Reading the interface between a minibinder and NapD

The starting design is an 85-residue, three-helix minibinder modelled against the bacterial chaperone NapD.

Target sequence: MNISGVVVHTLPENAAALQEQIAALAGVEVHATQDDGRMVITIEDTPEIGPAETLMQVQNLPGVLSAAMIYNYCDE

Starting binder: SSSSEEEFKRLLRKINKYFARRFTEAVANSDIEEALDIQAEAEEIFLKLLKVMKERGLSPEELERFLRQIKQNFKVFKKIIEENR

Backbone model:
Amino acid sequence: MNISGVVVHTLPENAAALQEQIAALAGVEVHATQDDGRMVITIEDTPEIGPAETLMQVQNLPGVLSAAMIYNYCDE
Amino acid sequence: SSSSEEEFKRLLRKINKYFARRFTEAVANSDIEEALDIQAEAEEIFLKLLKVMKERGLSPEELERFLRQIKQNFKVFKKIIEENR
Repeated sequence: MNISGVVVHTLPENAAALQEQIAALAGVEVHATQDDGRMVITIEDTPEIGPAETLMQVQNLPGVLSAAMIYNYCDE
Repeated sequence: SSSSEEEFKRLLRKINKYFARRFTEAVANSDIEEALDIQAEAEEIFLKLLKVMKERGLSPEELERFLRQIKQNFKVFKKIIEENR
């Protein structure tokens, strides 16, 4: 069971639309945004996929400049 | 899994999501002192939760397993903080 904290960096003009798309992903919550297009999200595993696969989905969204995992808690 | 183990995992998930948010926000703001304080607070709370769950029926084997997991994850936190200084 895994929970990750991630900083996502987007172009500021894309942030609102990307926030909505990112928040729709299973196991994802959007917690904070900044004027420079950064946002803080948490990702937890689901029965189907883990946070690493979900992180890759975020990284691959058009307009996402980077997505860096800052925090990770893993238990068995 | 025991019923106490399932309860511990549910509570740990909620608490851990809260700290994932706070820690990640602190690092995103380049507030390393706050990130260290959050990590110390989280470790204290996880260990207190584990003590409560021991009293509520977490077995010695489950306790040892979760204690090892908590300690290992906080080693990773310290490494992440050092890398973001």

The binder's first helix lies across the target's strands, meeting Ile3, Gly5, Val7, Val40, Ile70 and Tyr71, with salt bridges to target Glu29, Glu44 and Asp45. Its third helix touches the target's stretch from Ile70 to Asp75. All structures and binding effects here are model predictions, so experiments might show something different. Each candidate is made from, and compared with, the best design so far.

1. The substitution is threonine 24 to glutamate. Binder Thr24 sits in the first helix against target Gly5, Val6, Val40 and Ile70. The change is predicted to diminish binding sharply, and it is dropped. No reliable bound arrangement emerges, so there are no new contacts to read. Probably a long, charged side chain cannot fit this close, largely nonpolar spot.

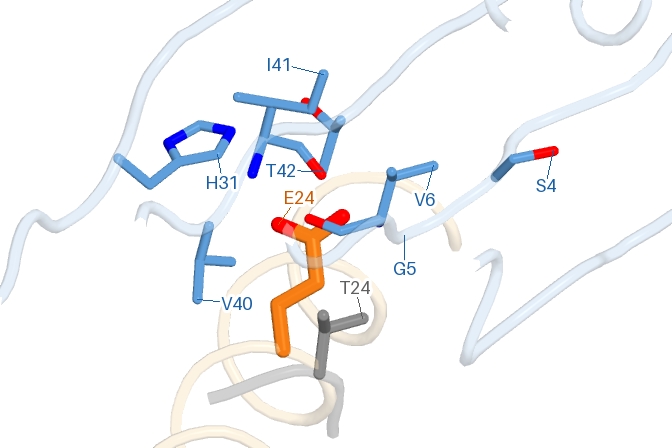
Threonine 24 to glutamate, overlaid on the earlier pose near target Gly5, Val6 and Val40, with the old side chain gray, the new one orange and target residues blue. Only one of the repeated predictions is pictured each time, with dashes for its possible hydrogen bonds; some don't hold up in repeat predictions, and the text doesn't count them.

2. This candidate pairs alanine 28 to leucine with phenylalanine 77 to leucine. Binder Ala28 touches target Val7 and makes a backbone hydrogen bond to Arg38, while Phe77 in the third helix rests on target Tyr71. The pair is predicted to boost binding, and both carry forward. Leu28 spreads over target Val7, Gln34, Arg38 and Val40, whereas Leu77 has no consistent contact. Covering more surface at 28 is a plausible reason, though neither substitution is tested alone.

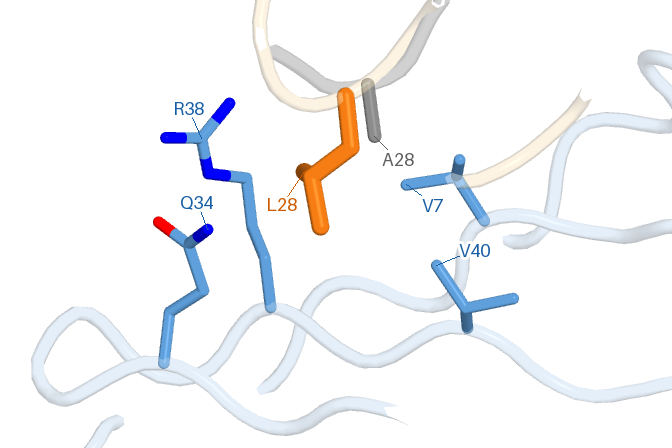
Alanine 28 to leucine, with target Val7, Gln34, Arg38 and Val40.

3. Next comes arginine 21 to valine, at a first-helix position that leans on target His31. This substitution is predicted to boost binding and is kept. Val21 still meets His31, and binder Ala20 and Thr24 pick up target Ile3 and Val7 respectively, although binder Arg13 loses its salt bridge to target Asp45. A compact side chain may let the helix settle more comfortably than a long, flexible one.

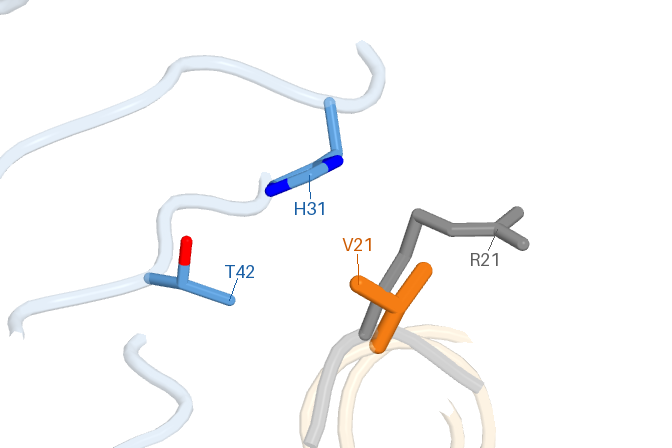
Arginine 21 to valine, with target His31 and Thr42.

4. Here the substitutions are arginine 10 to glutamate and asparagine 16 to valine, both in the first helix. Binder Arg10 has no lasting target contact, while Asn16 hydrogen-bonds to target Tyr71 and touches Tyr73. Together they are predicted to diminish binding greatly, so the candidate is set aside. Val16 lies against target Ile3 and Tyr73 but cannot make the hydrogen bond. That loss could matter, as could the charge reversal near an acidic target, even though Glu10 stays out of contact.

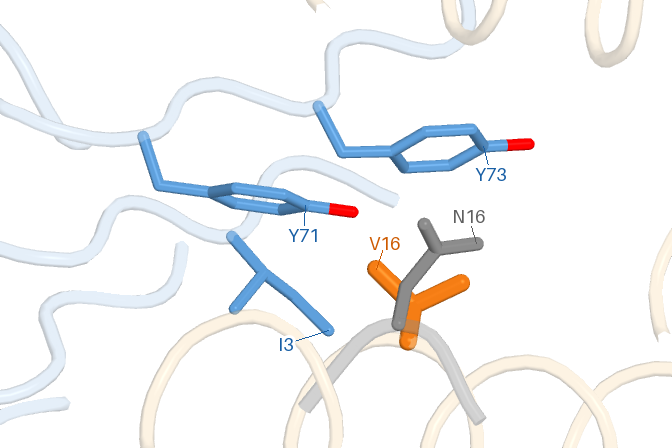
Asparagine 16 to valine, with target Ile3, Tyr71 and Tyr73.

5. Alanine 42 to glutamate comes with phenylalanine 66 to alanine. Binder Ala42, in the second helix, does not engage the target, while Phe66, in the third, touches target Tyr73. Predicted binding is about unchanged, and neither is kept. Glu42 reaches target Tyr71, lying against it and forming a hydrogen bond, but Ala66 loses Tyr73. A gain and a loss may be cancelling.

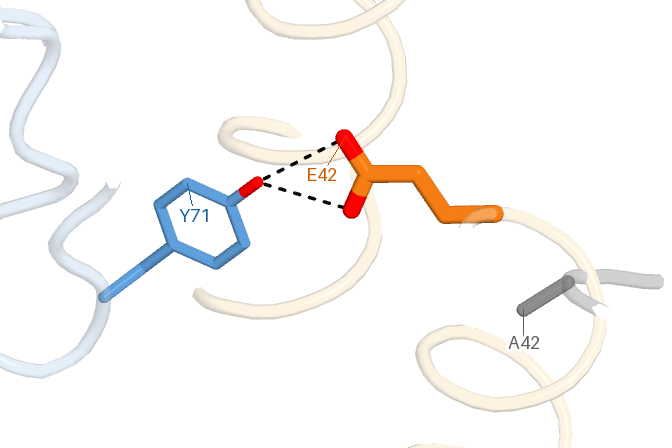
Alanine 42 to glutamate, with target Tyr71.

6. This candidate combines leucine 28 to glutamate, asparagine 29 to arginine and isoleucine 80 to valine. Binder Leu28 covers target Gln34, Arg38 and Val40, Asn29 hydrogen-bonds to Gln34, and Ile80 grazes target Ile70. The set is predicted to diminish binding heavily and is discarded. Glu28 forms a salt bridge with target Arg38, but also puts charge beside Val7 and Val40, while Arg29 and Val80 lose contact. The salt bridge apparently cannot repay the combined costs.

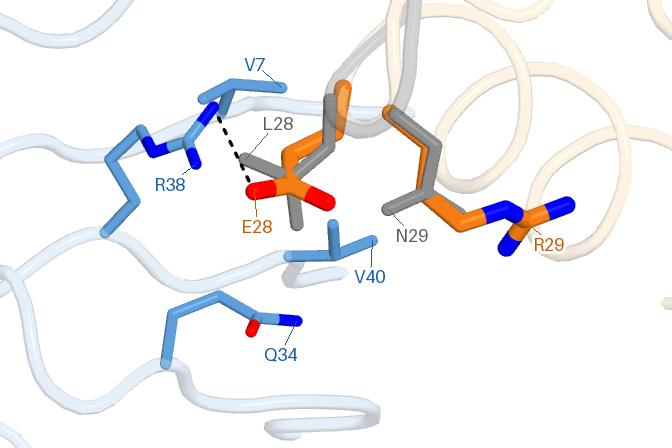
Leucine 28 to glutamate and asparagine 29 to arginine, with target Val7, Gln34, Arg38 and Val40.

7. Asparagine 16 to valine and alanine 42 to glutamate now appear together, along with valine 76 to glutamine. Binder Asn16 hydrogen-bonds to target Tyr71 and touches Tyr73, Ala42 is out of contact, and Val76 brushes target Ile70. The combination is predicted to boost binding, and all three carry forward. Val16 nestles among target Ile3, Tyr71 and Tyr73, Glu42 hydrogen-bonds to Tyr71, and Gln76 just reaches target Asn72. Perhaps Glu42 takes over the polar role and frees position 16 for nonpolar packing. That would fit candidate 4, though so would a penalty from Glu10 there.

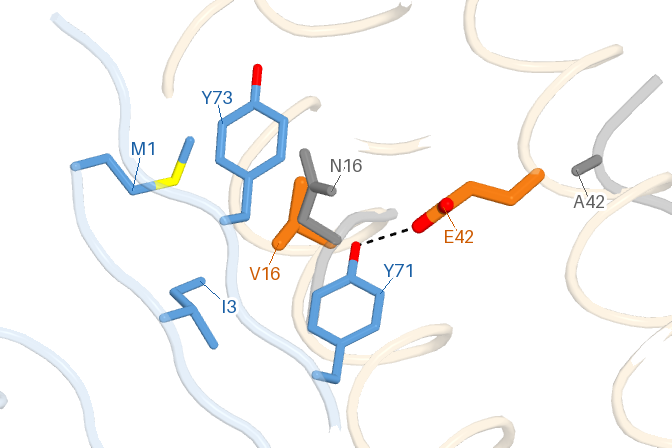
Asparagine 16 to valine and alanine 42 to glutamate, with target Met1, Ile3, Tyr71 and Tyr73.

8. Arginine 56 to glutamine alters a second-helix residue with no regular target contact. The prediction shows essentially the same binding, and Arg56 stays. Gln56 is also clear of the target, which probably explains the indifference.

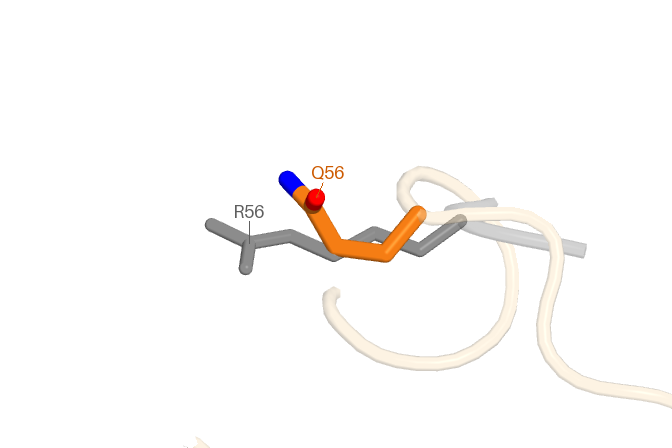
Arginine 56 to glutamine, with no target residue close enough to draw.

9. The next pair is phenylalanine 8 to methionine and phenylalanine 23 to serine, both in the first helix. Binder Phe8 is off the interface, while Phe23 presses on target Ile70 and Tyr71. This candidate is predicted to diminish binding by a wide margin and is not kept. Met8 makes no contact, and Ser23 only skims its partners. Removing the ring at 23 looks the likelier cause, though Met8 could affect the fold.

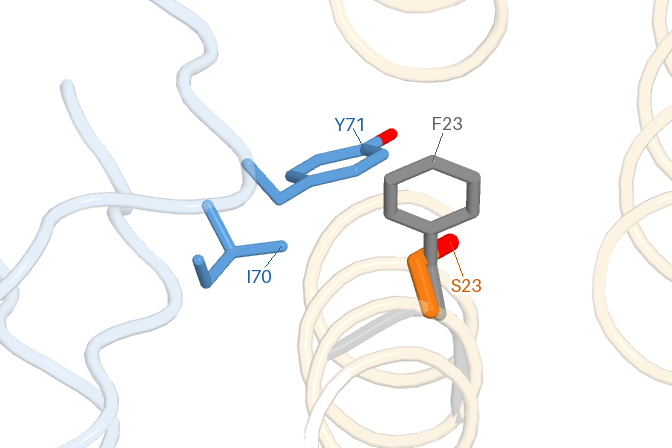
Phenylalanine 23 to serine, with target Ile70 and Tyr71.

10. Glutamate 25 to methionine changes a first-helix residue that lightly touches target Ala32 and Val40. On its own it is predicted to diminish binding severely, so Glu25 remains. Met25 actually packs more closely on both, while binder Phe46 and Leu77, which by now touch target Tyr73 and Tyr71, lose those contacts. The local packing does not explain the drop; the binder may be shifting as a whole.

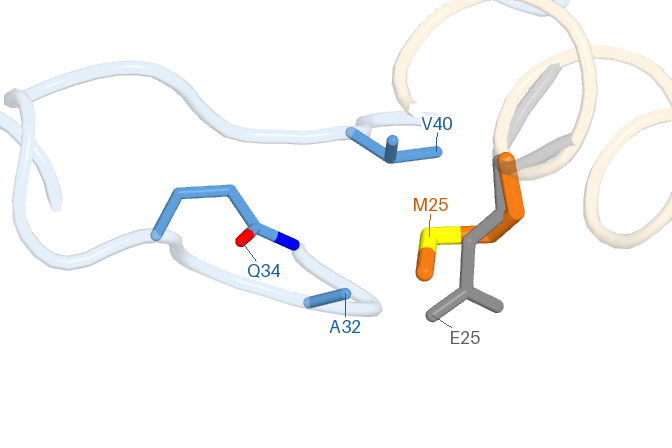
Glutamate 25 to methionine, with target Ala32, Gln34 and Val40.

11. This candidate has serine 2 to lysine, valine 27 to glycine and lysine 75 to arginine. Of these binder residues, only Val27 meets the target, at Ile70. Binding is predicted to stay roughly level, and none is adopted. Gly27 hardly reaches Ile70, and the other two remain out of contact. The packing at 27 seems dispensable, at least in this combination.

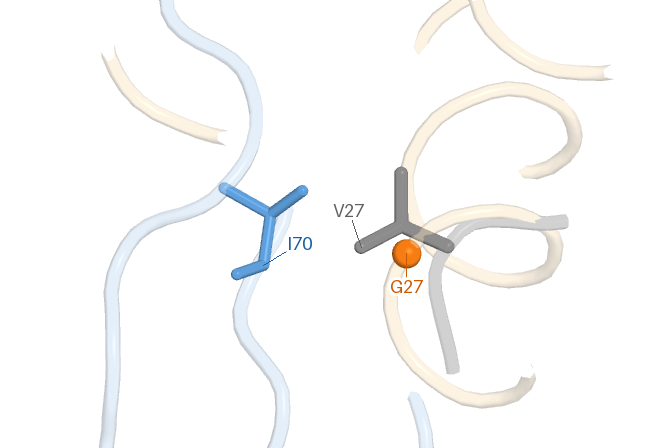
Valine 27 to glycine, with target Ile70.

12. Now phenylalanine 23 to serine is tried alone, replacing the ring that rests on target Ile70 and Tyr71. It is predicted to diminish binding strongly, and Phe23 is retained. Ser23 keeps Tyr71 but loses Ile70, and binder Leu28 loses its backbone hydrogen bond to target Arg38. This substitution could therefore account for candidate 9, probably because a small polar group leaves the hydrophobic patch poorly covered.

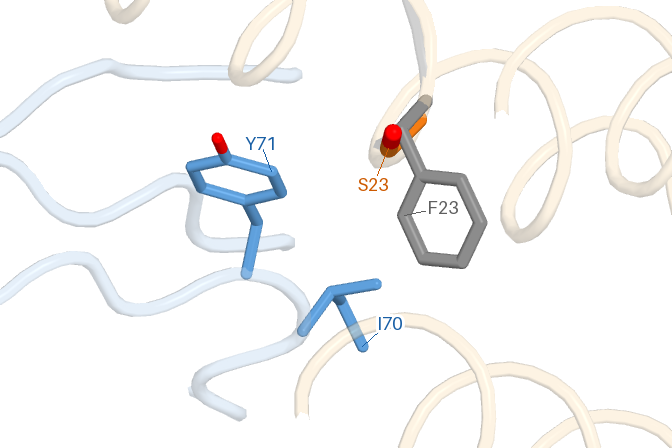
Phenylalanine 23 to serine on its own, with target Ile70 and Tyr71.

13. Aspartate 37 to arginine reverses a charge on the second helix, where binder Asp37 has no stable target partner. Predicted binding scarcely moves, so Asp37 stays. Arg37 finds no partner either, suggesting that charge matters little here.

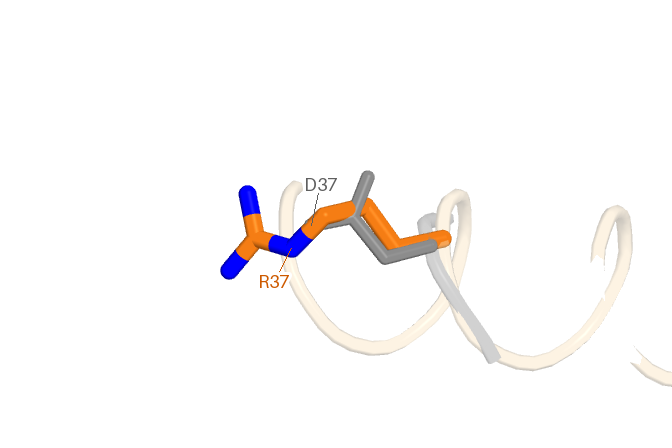
Aspartate 37 to arginine, with no target residue near enough to show.

14. Lysine 17 to glutamate is joined by glutamate 25 to glutamine and asparagine 73 to methionine. Binder Lys17 forms salt bridges with target Glu29 and Glu44, Glu25 grazes target Ala32 and Val40, and Asn73 now hydrogen-bonds to target Tyr71. The net predicted effect is negligible, and the set is left behind. Glu17 faces the like charge of target Glu29, Gln25 touches Val40, and Met73 lies on target Tyr71 and Tyr73. Either the salt bridges contribute little or the new packing offsets their loss.

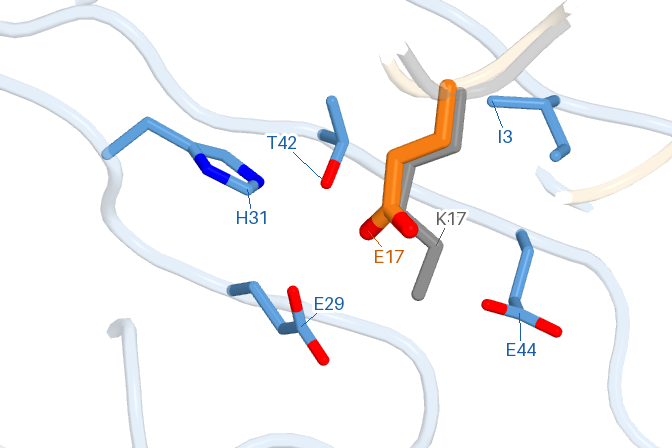
Lysine 17 to glutamate, with target Glu29, His31 and Glu44.

15. Here the substitutions are lysine 17 to asparagine, threonine 24 to valine and glutamate 42 to serine. Binder Lys17 pairs with target Glu29 and Glu44, Thr24 sits on target Gly5, Val6, Val40 and Ile70, and Glu42 hydrogen-bonds to target Tyr71. The trio is predicted to diminish binding substantially and is dropped. Asn17 hydrogen-bonds to target Thr42, Val24 loses Val6, and Ser42 leaves the interface. Since candidate 14 tolerates losing Lys17, I suspect the missing hydroxyl at 24 or the lost bond to Tyr71, but the effects cannot be separated.

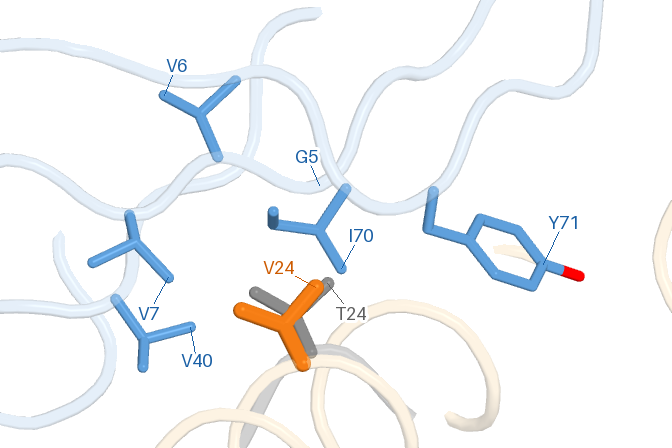
Threonine 24 to valine, with target Gly5, Val6, Val40 and Ile70.

16. Serine 2 to lysine and glutamate 83 to glutamine fall near the binder's two ends, neither in steady contact with the target. No real change in binding is predicted, and neither is kept. The new side chains also stay clear, which likely explains the result.

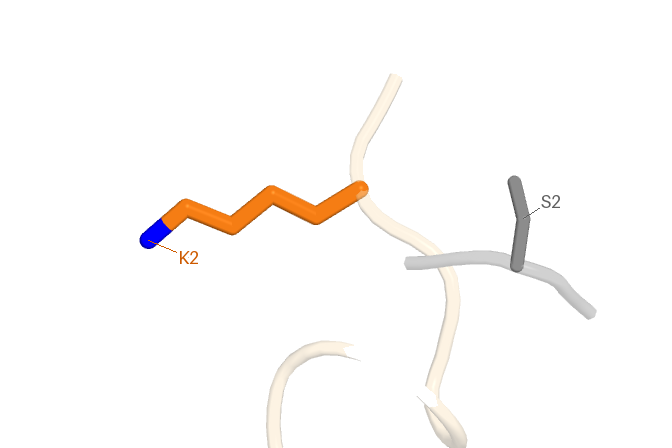
Serine 2 to lysine, with the old binder overlaid on the new pose and no target residue close enough to draw.

17. Glutamate 25 to methionine is combined with asparagine 73 to leucine and leucine 77 to tyrosine. Binder Glu25 brushes target Ala32 and Val40, Asn73 hydrogen-bonds to target Tyr71, and Leu77 leans on that same ring. These substitutions are predicted to diminish binding markedly and are not adopted. Met25 packs on Ala32 and Val40, while Leu73 and Tyr77 both meet Tyr71, without the hydrogen bond. Met25 alone does similar harm in candidate 10, so the other two cannot be judged individually.

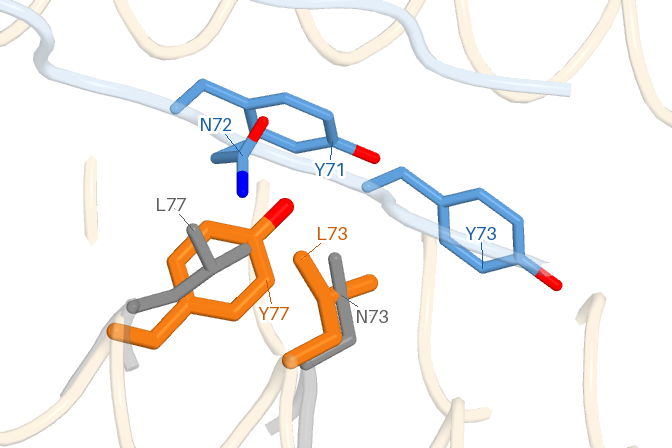
Asparagine 73 to leucine and leucine 77 to tyrosine, with target Tyr71, Asn72 and Tyr73.

The best design overall is candidate 7, which differs from the start by Val16, Val21, Leu28, Glu42, Gln76 and Leu77. It is predicted to bind far better than the starting design, with a confidently modelled interface.

Final binder: SSSSEEEFKRLLRKIVKYFAVRFTEAVLNSDIEEALDIQAEEEEIFLKLLKVMKERGLSPEELERFLRQIKQNFKQLKKIIEENR

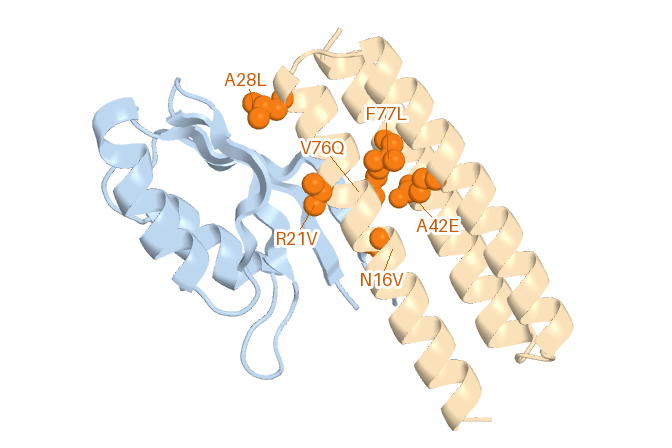
The final complex, with the target pale blue, the binder pale orange and side chains that differ from the start as orange spheres.

For this target, the predictions favor a first helix that fits closely along the strands. They favor a large hydrophobic residue, phenylalanine, at binder position 23 over target Ile70 and Tyr71, and a small threonine at 24 over target Gly5 and Val40. Compact valine suits position 21 beside target His31, which is the one gain traced to a single substitution.

With less certainty, since these changes arrive in groups, they favor leucine at 28 by target Val7 and Arg38, and valine at 16 among target Ile3, Tyr71 and Tyr73, accompanied by glutamate at 42 to hydrogen-bond to Tyr71.

The substitutions to avoid are glutamate at 24, serine at 23 and methionine at 25, with glutamate at 28 also suspect. Binder positions 2, 37, 56 and 83 appear tolerant of the changes tried. An added salt bridge or closer nonpolar contact does not by itself promise better predicted binding.